Substitutions in a minibinder against RadC

The target is the DNA repair protein RadC from Cytophagales, possibly a single domain of it: MELSEIQVKYVPPAKANRTKISCSKDAYQYLHKAWSELIDFQEEFYILILNRANEVLGYRKVGEGGISGVVADSKVIFGIALKCAASSIILAHNHPSGNLLPSEADLRVTKNFINIGKILELPILDHIIISSEGYYSFKDEGKFL

The starting binder was a 63-residue miniprotein: DEEERRERYERVRARVEEEYEKGGDPELFEQLLGILDWLPRNEDVRVYIDEDDRLRMERVERR

Computed backbone of the complex, before any changes:
Amino acid sequence: MELSEIQVKYVPPAKANRTKISCSKDAYQYLHKAWSELIDFQEEFYILILNRANEVLGYRKVGEGGISGVVADSKVIFGIALKCAASSIILAHNHPSGNLLPSEADLRVTKNFINIGKILELPILDHIIISSEGYYSFKDEGKFL
Amino acid sequence: DEEERRERYERVRARVEEEYEKGGDPELFEQLLGILDWLPRNEDVRVYIDEDDRLRMERVERR
């Protein structure tokens, strides 16, 4: 990929009243409102992209059926973030069972994305596991390395 | 803003090359290359954010 071929074209327009993420609870509340009606029925994976002021620019569902499929989509996730001038990313997925503890696969995927983000200058600020009743934050629980 | 993005890309590309030269994690390096290769292959993909804050992607037809 050469410099002359990678020109990011999209800058989100100025918008009043963007949601600012100051803590994991802010992220959870945003995600819970944005999440699909299938939160209790299937695993889905979402991202939030944020500006330099930690305000949500937008969100997208990027996977279904588990977190391992999202690893195959790292090109899309980071490519999208680079195309739209994102400054940082929050990862999220749900556990339909309501068990909020991360699996071994969740831990590995999170570490992998953190490593990619450090090199691409797209830091992963947190990974939120959500259910209809609550959330788990990797950052809050000391699992964010 | 356009210049800032170009400078970011140059720094990122240099970091990816450095990771390769270190002989580090080949899985990480392969993913980084895939991401950097994805961008030119998808220059015809429009990315924007709609009025509901959804991040949208669509392929723009070339004429």

All structures and binding effects described here were computed rather than measured.

The first variant was V12→L, in the binder's first helix, where valine lay against target L120 and E121. The predicted consequence was stronger binding, and it became the incumbent. Leucine kept the same partners, and its longer reach probably filled the space beside them better.

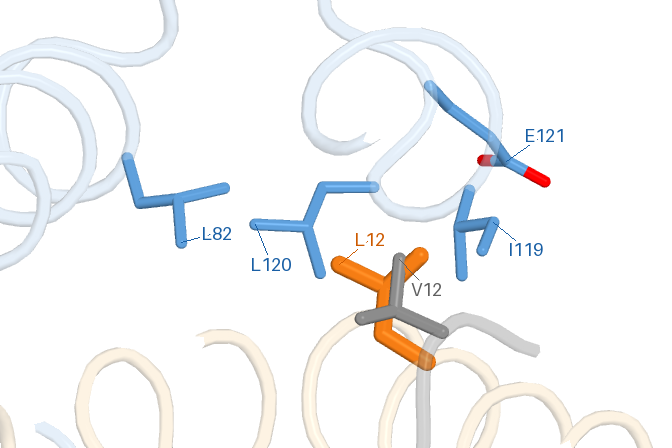
V12→L beside target L82, I119, L120 and E121, with the old side chain gray, the new one orange and target residues blue. Throughout, dashed lines are the polar contacts of just the one model drawn; some don't hold up in repeat predictions, and the text doesn't count them.

L55→F altered the second strand, where leucine touched target I49, G58, Y59, R60 and I80 and made backbone hydrogen bonds to Y59 and R60. My guess from the modelling was that it weakened binding. Phenylalanine kept those contacts and added target Y10, L57 and C84, but binder V47 and Y48 lost contacts. The ring may have crowded its neighbors.

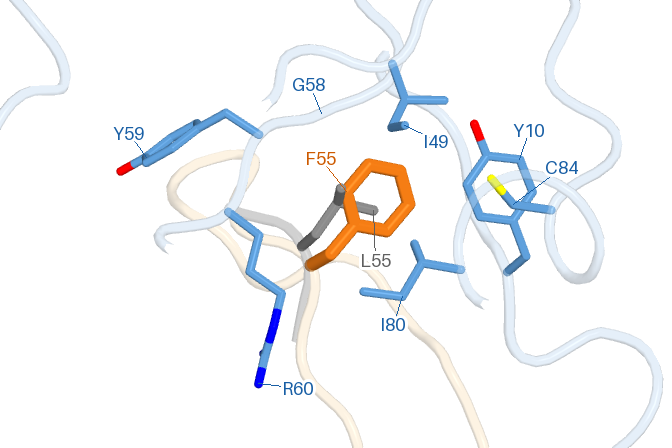
L55→F among target Y10, I49, Y59, I80 and C84.

Y9→H/L55→D changed the same leucine and a first-helix tyrosine that rested on target I6. Against the incumbent, it was predicted to lose on binding. The binder shifted, and neither new residue held a steady contact. A charge probably suited the nonpolar site at 55 poorly, though the histidine may also have contributed.

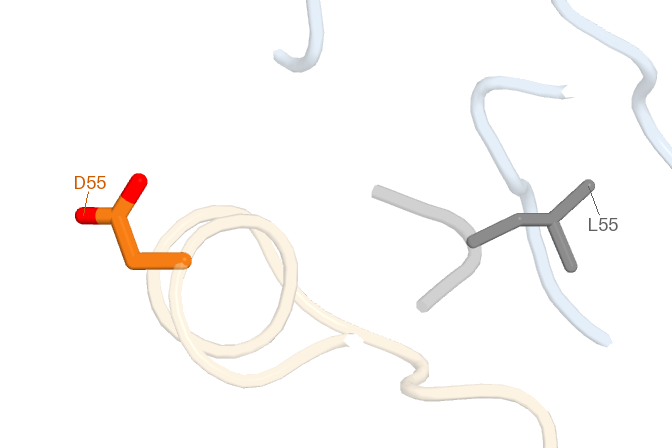
L55→D, with the old binder laid onto the new pose and no target residue near enough to draw.

P40→L replaced a second-helix proline that had no steady target contact. The computed effect on binding was neutral, and the incumbent stayed. Leucine found no partner either, which may explain the tie, although binder R11 and L12 lost contacts.

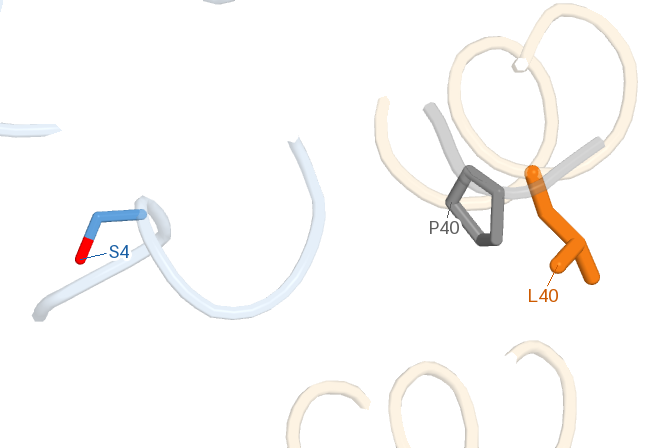
P40→L near target S4.

R15→Q/Q31→T affected both helices. The arginine had formed a salt bridge with target E121, bonded to the K118 backbone and touched I119, while the glutamine had hydrogen-bonded to target N112 and touched I116. With these in place, the target was predicted to be engaged less well than by the incumbent. Both shorter side chains only grazed it, and binder L28 lost its contacts. Reduced reach was a plausible cause, but neither substitution could be singled out.

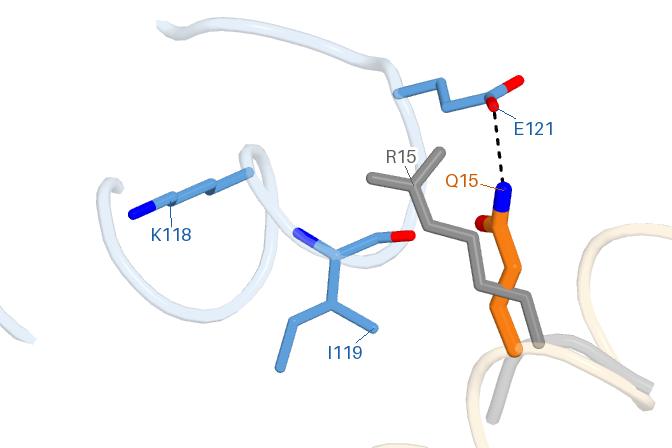
R15→Q beside target K118, I119 and E121.

Consider E10→Y/V47→D, which replaced a first-helix glutamate with no steady contact and a first-strand valine lying on target K83 and C84. It tended to worsen computed binding, and by a wide margin. Neither new residue engaged the target, and binder W38 and V45 lost hold of target K83. Aspartate, charged and poorly suited to strands, was the likelier culprit, though it was not tested alone.

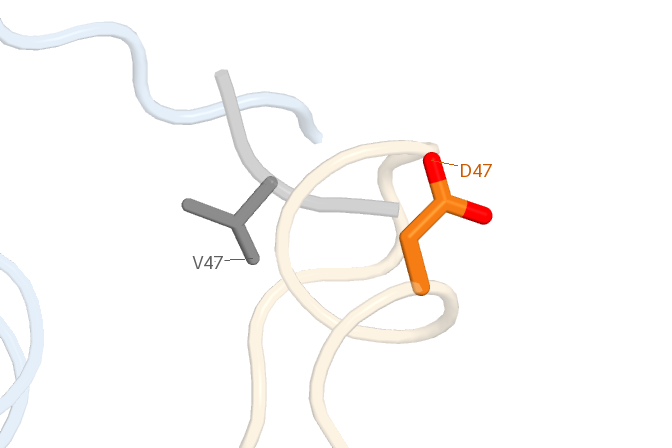
V47→D, with the old binder superimposed on the new pose and no target residue within drawing range.

D53→G/L55→I returned to the second strand. The aspartate had hydrogen-bonded to target Y30 and met Y59 through both packing and backbone pairing, while the leucine occupied its site by target I49 and I80. The modelled consequence was strengthened binding, and both substitutions joined L12 in the incumbent. Glycine kept only the backbone pairing, and isoleucine retained all of leucine's contacts. Isoleucine's preference for strands or glycine's freedom to turn may have helped.

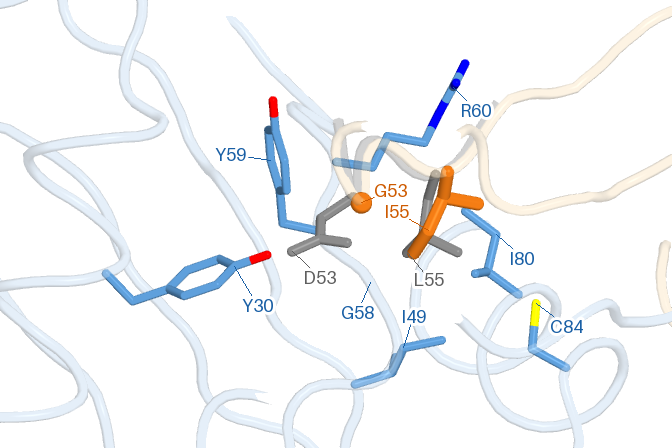
L55→I and D53→G with target Y30, I49, Y59, R60 and I80.

R46→Y/R62→N replaced arginines in the first strand and a loop, neither in steady contact with the target. My reading of the prediction was that binding stayed about the same, so the incumbent was kept. The new residues also lacked partners, suggesting that these positions lay outside the working interface.

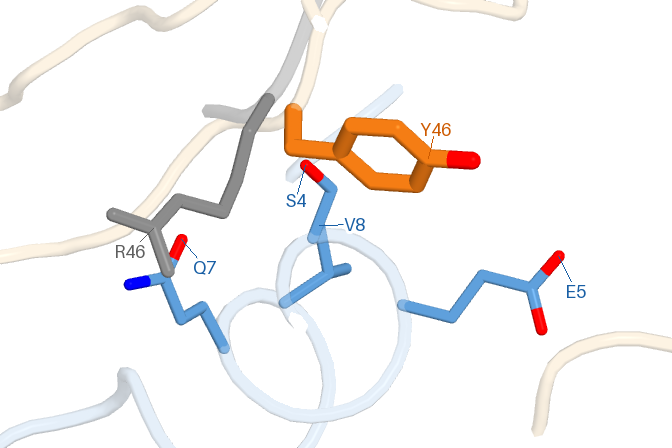
R46→Y near target S4, E5, Q7 and V8.

G53→D/M57→F changed two second-strand residues, the glycine paired with target Y59 and a methionine lying on target R60 and I80. Against the incumbent, the prediction was a likely loss on binding. Aspartate regained its contacts with target Y30 and Y59 and formed a salt bridge with K15, while phenylalanine kept methionine's partners. These contacts did not explain the decline.

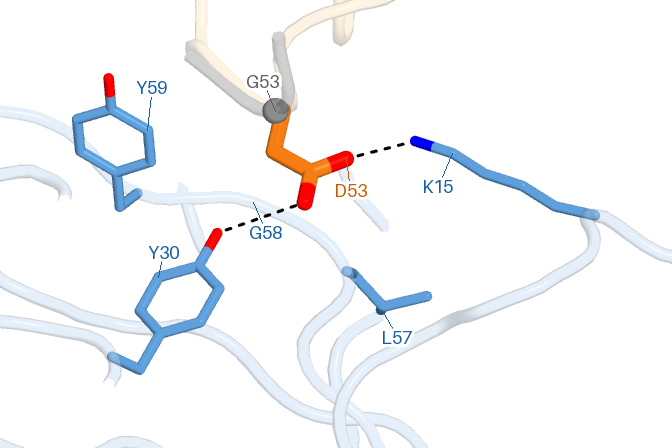
G53→D beside target K15, Y30 and Y59.

L12→V/G53→D restored two starting residues, replacing the leucine on target L120 and E121 and the glycine paired with target Y59. The computed effect was unfavorable for binding. Valine kept leucine's partners, and aspartate again reached target K15 and Y30. The result agreed with the earlier preference for leucine. Aspartate had now appeared in two losing pairs, hinting that its polar contacts did not repay the cost of shedding water.

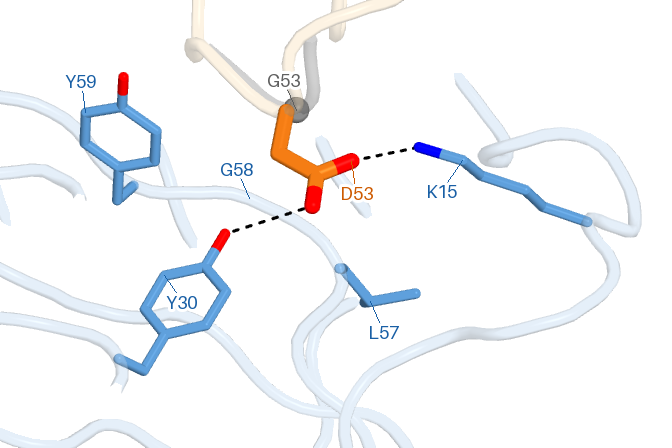
G53→D with target K15, Y30, L57, G58 and Y59.

L32→M/I49→V changed a second-helix leucine on target I116, I119 and L120 and a first-strand isoleucine on target L57 and G58. With this pair in place, the modelled binder engaged the target less well than the incumbent. Methionine touched only I119, while valine kept isoleucine's partners. Either a poor fit of the long methionine or looser packing by valine could have been responsible.

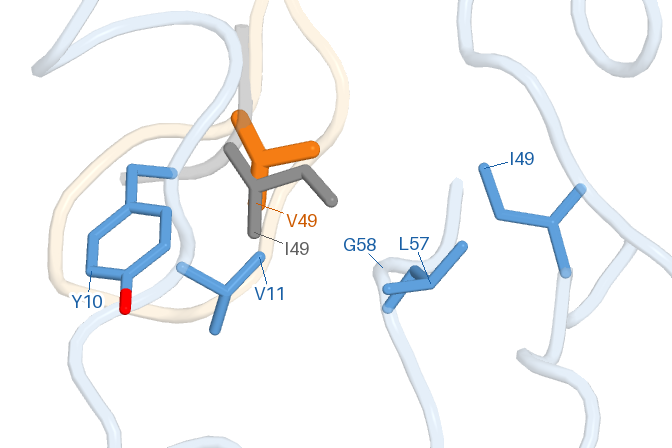
I49→V near target Y10, I49, L57 and G58.

Consider next L39→A, in the second helix, where leucine lay against target G79, I80 and K83 and made a backbone hydrogen bond to K83. It tended to worsen predicted binding. Alanine held no steady contact, and neighboring binder P40 lost its contacts too. This lone substitution suggested that the target helix needed a sizeable nonpolar partner here.

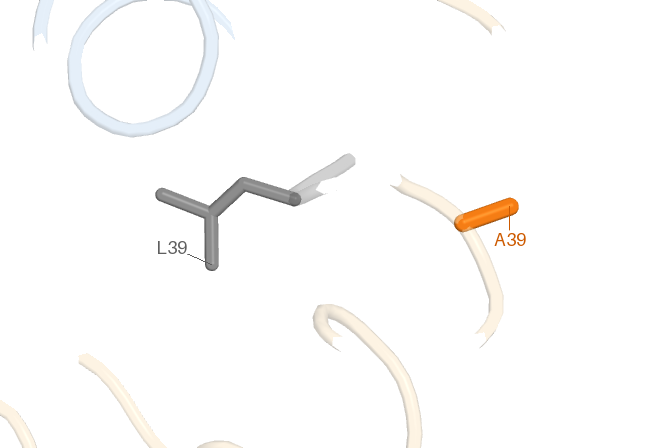
L39→A, with the old binder overlaid on the new pose and no target residue close enough to show.

Q31→H/L32→E altered adjacent second-helix residues. The glutamine now hydrogen-bonded to target S74 and touched I116, and the leucine covered target I116, I119 and L120. The predicted consequence was weakened binding. Histidine kept the S74 bond and touched target K75, but glutamate only brushed I119. A charge facing that hydrophobic patch was probably costly, although the histidine's share was unknown.

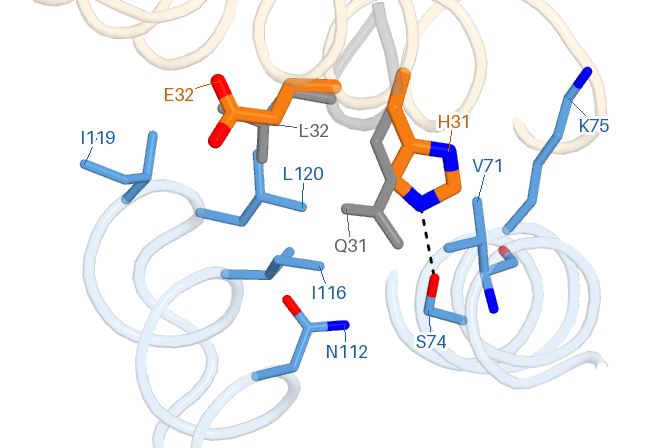
Q31→H and L32→E near target S74, K75, I116, I119 and L120.

L32→F/E61→Q replaced that same leucine and a loop glutamate with no steady contact. My guess, following the computation, was that it weakened binding. Phenylalanine kept all of leucine's partners and glutamine found none, while binder Q31 lost contact with target I116. The ring may have been too bulky for the gap between the helices.

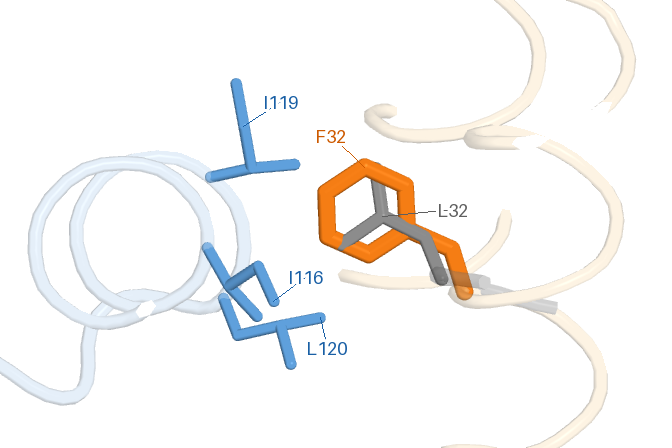
L32→F against target I116, I119 and L120.

R15→I/R54→I replaced the first-helix arginine, which bonded to the target I119 backbone and formed a salt bridge with E121, and a second-strand arginine resting on target Y59. Against the incumbent, it was predicted to tie on binding and was not carried forward. Binder I15 scarcely reached the target, while I54 kept the Y59 contact. Either the salt bridge mattered little or a gain at 54 offset its loss.

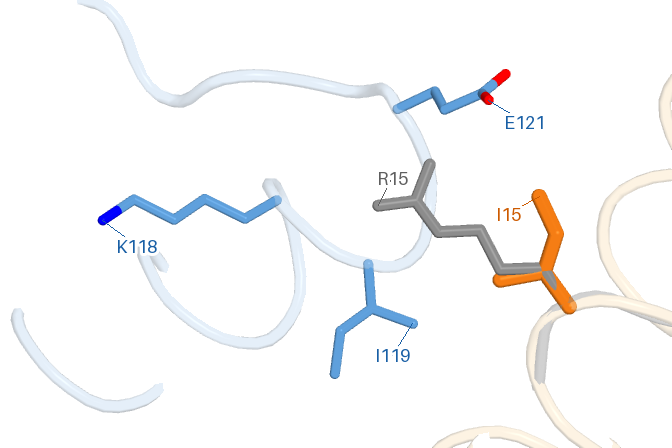
R15→I beside target K118, I119 and E121.

L32→A/R54→V changed the leucine on target I116, I119 and L120 and the arginine on target Y59. The computed effect was favorable for binding, and the variant became the incumbent. Alanine touched only L120 and valine stayed on Y59. Nearby, binder L28, F29 and Q31 gained contacts with target N115, I119 and N112, respectively. Alanine may have let the helix settle better, or valine may have steadied the strand, but neither was tested alone.

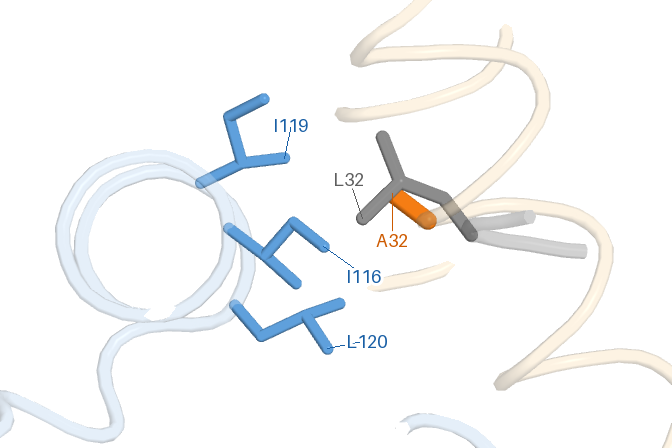
L32→A facing target I116, I119 and L120.

This last incumbent was the best design overall. It carried V12→L/L32→A/D53→G/R54→V/L55→I and was predicted to bind far better than the starting design, with a confidently modelled interface.

Its sequence was: DEEERRERYERLRARVEEEYEKGGDPELFEQALGILDWLPRNEDVRVYIDEDGVIRMERVERR

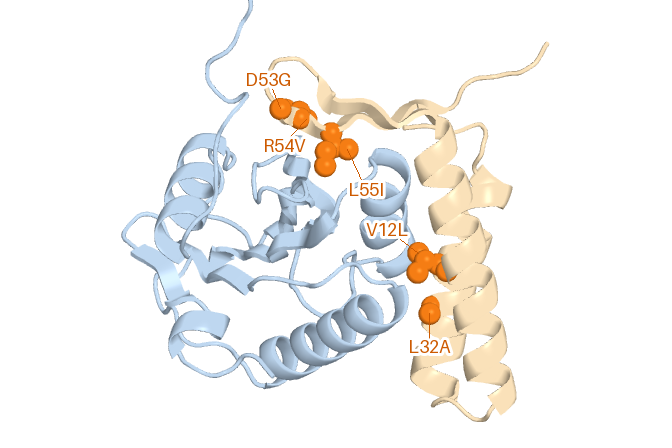
The final complex, with the target pale blue, the binder pale orange and side chains that differ from the start shown as orange spheres.

The predictions favored a binder that covered the target's helices with well-fitting nonpolar residues and paired a strand with target Y59. On the binder's helices, leucine was preferred to valine at 12, beside target L120, and to alanine at 39, beside target G79 and K83. Binder I35 and W38 lay along that same K83 helix, and R8, R11, R15 and Q31 supplied polar contacts, though none of these was tested alone. Position 32 appeared in the best design as a small alanine, whereas variants bearing methionine, phenylalanine or glutamate there lost ground.

In the binder's strands, the predictions favored valine at 47 against target K83 and a branched aliphatic residue at 55 against target I49 and I80, with glycine at 53 and valine at 54 in the best combination. They argued against an aromatic ring at 55 and, less directly, against aspartate at 47, 53 or 55. A longer list of contacts was no guarantee of better predicted binding.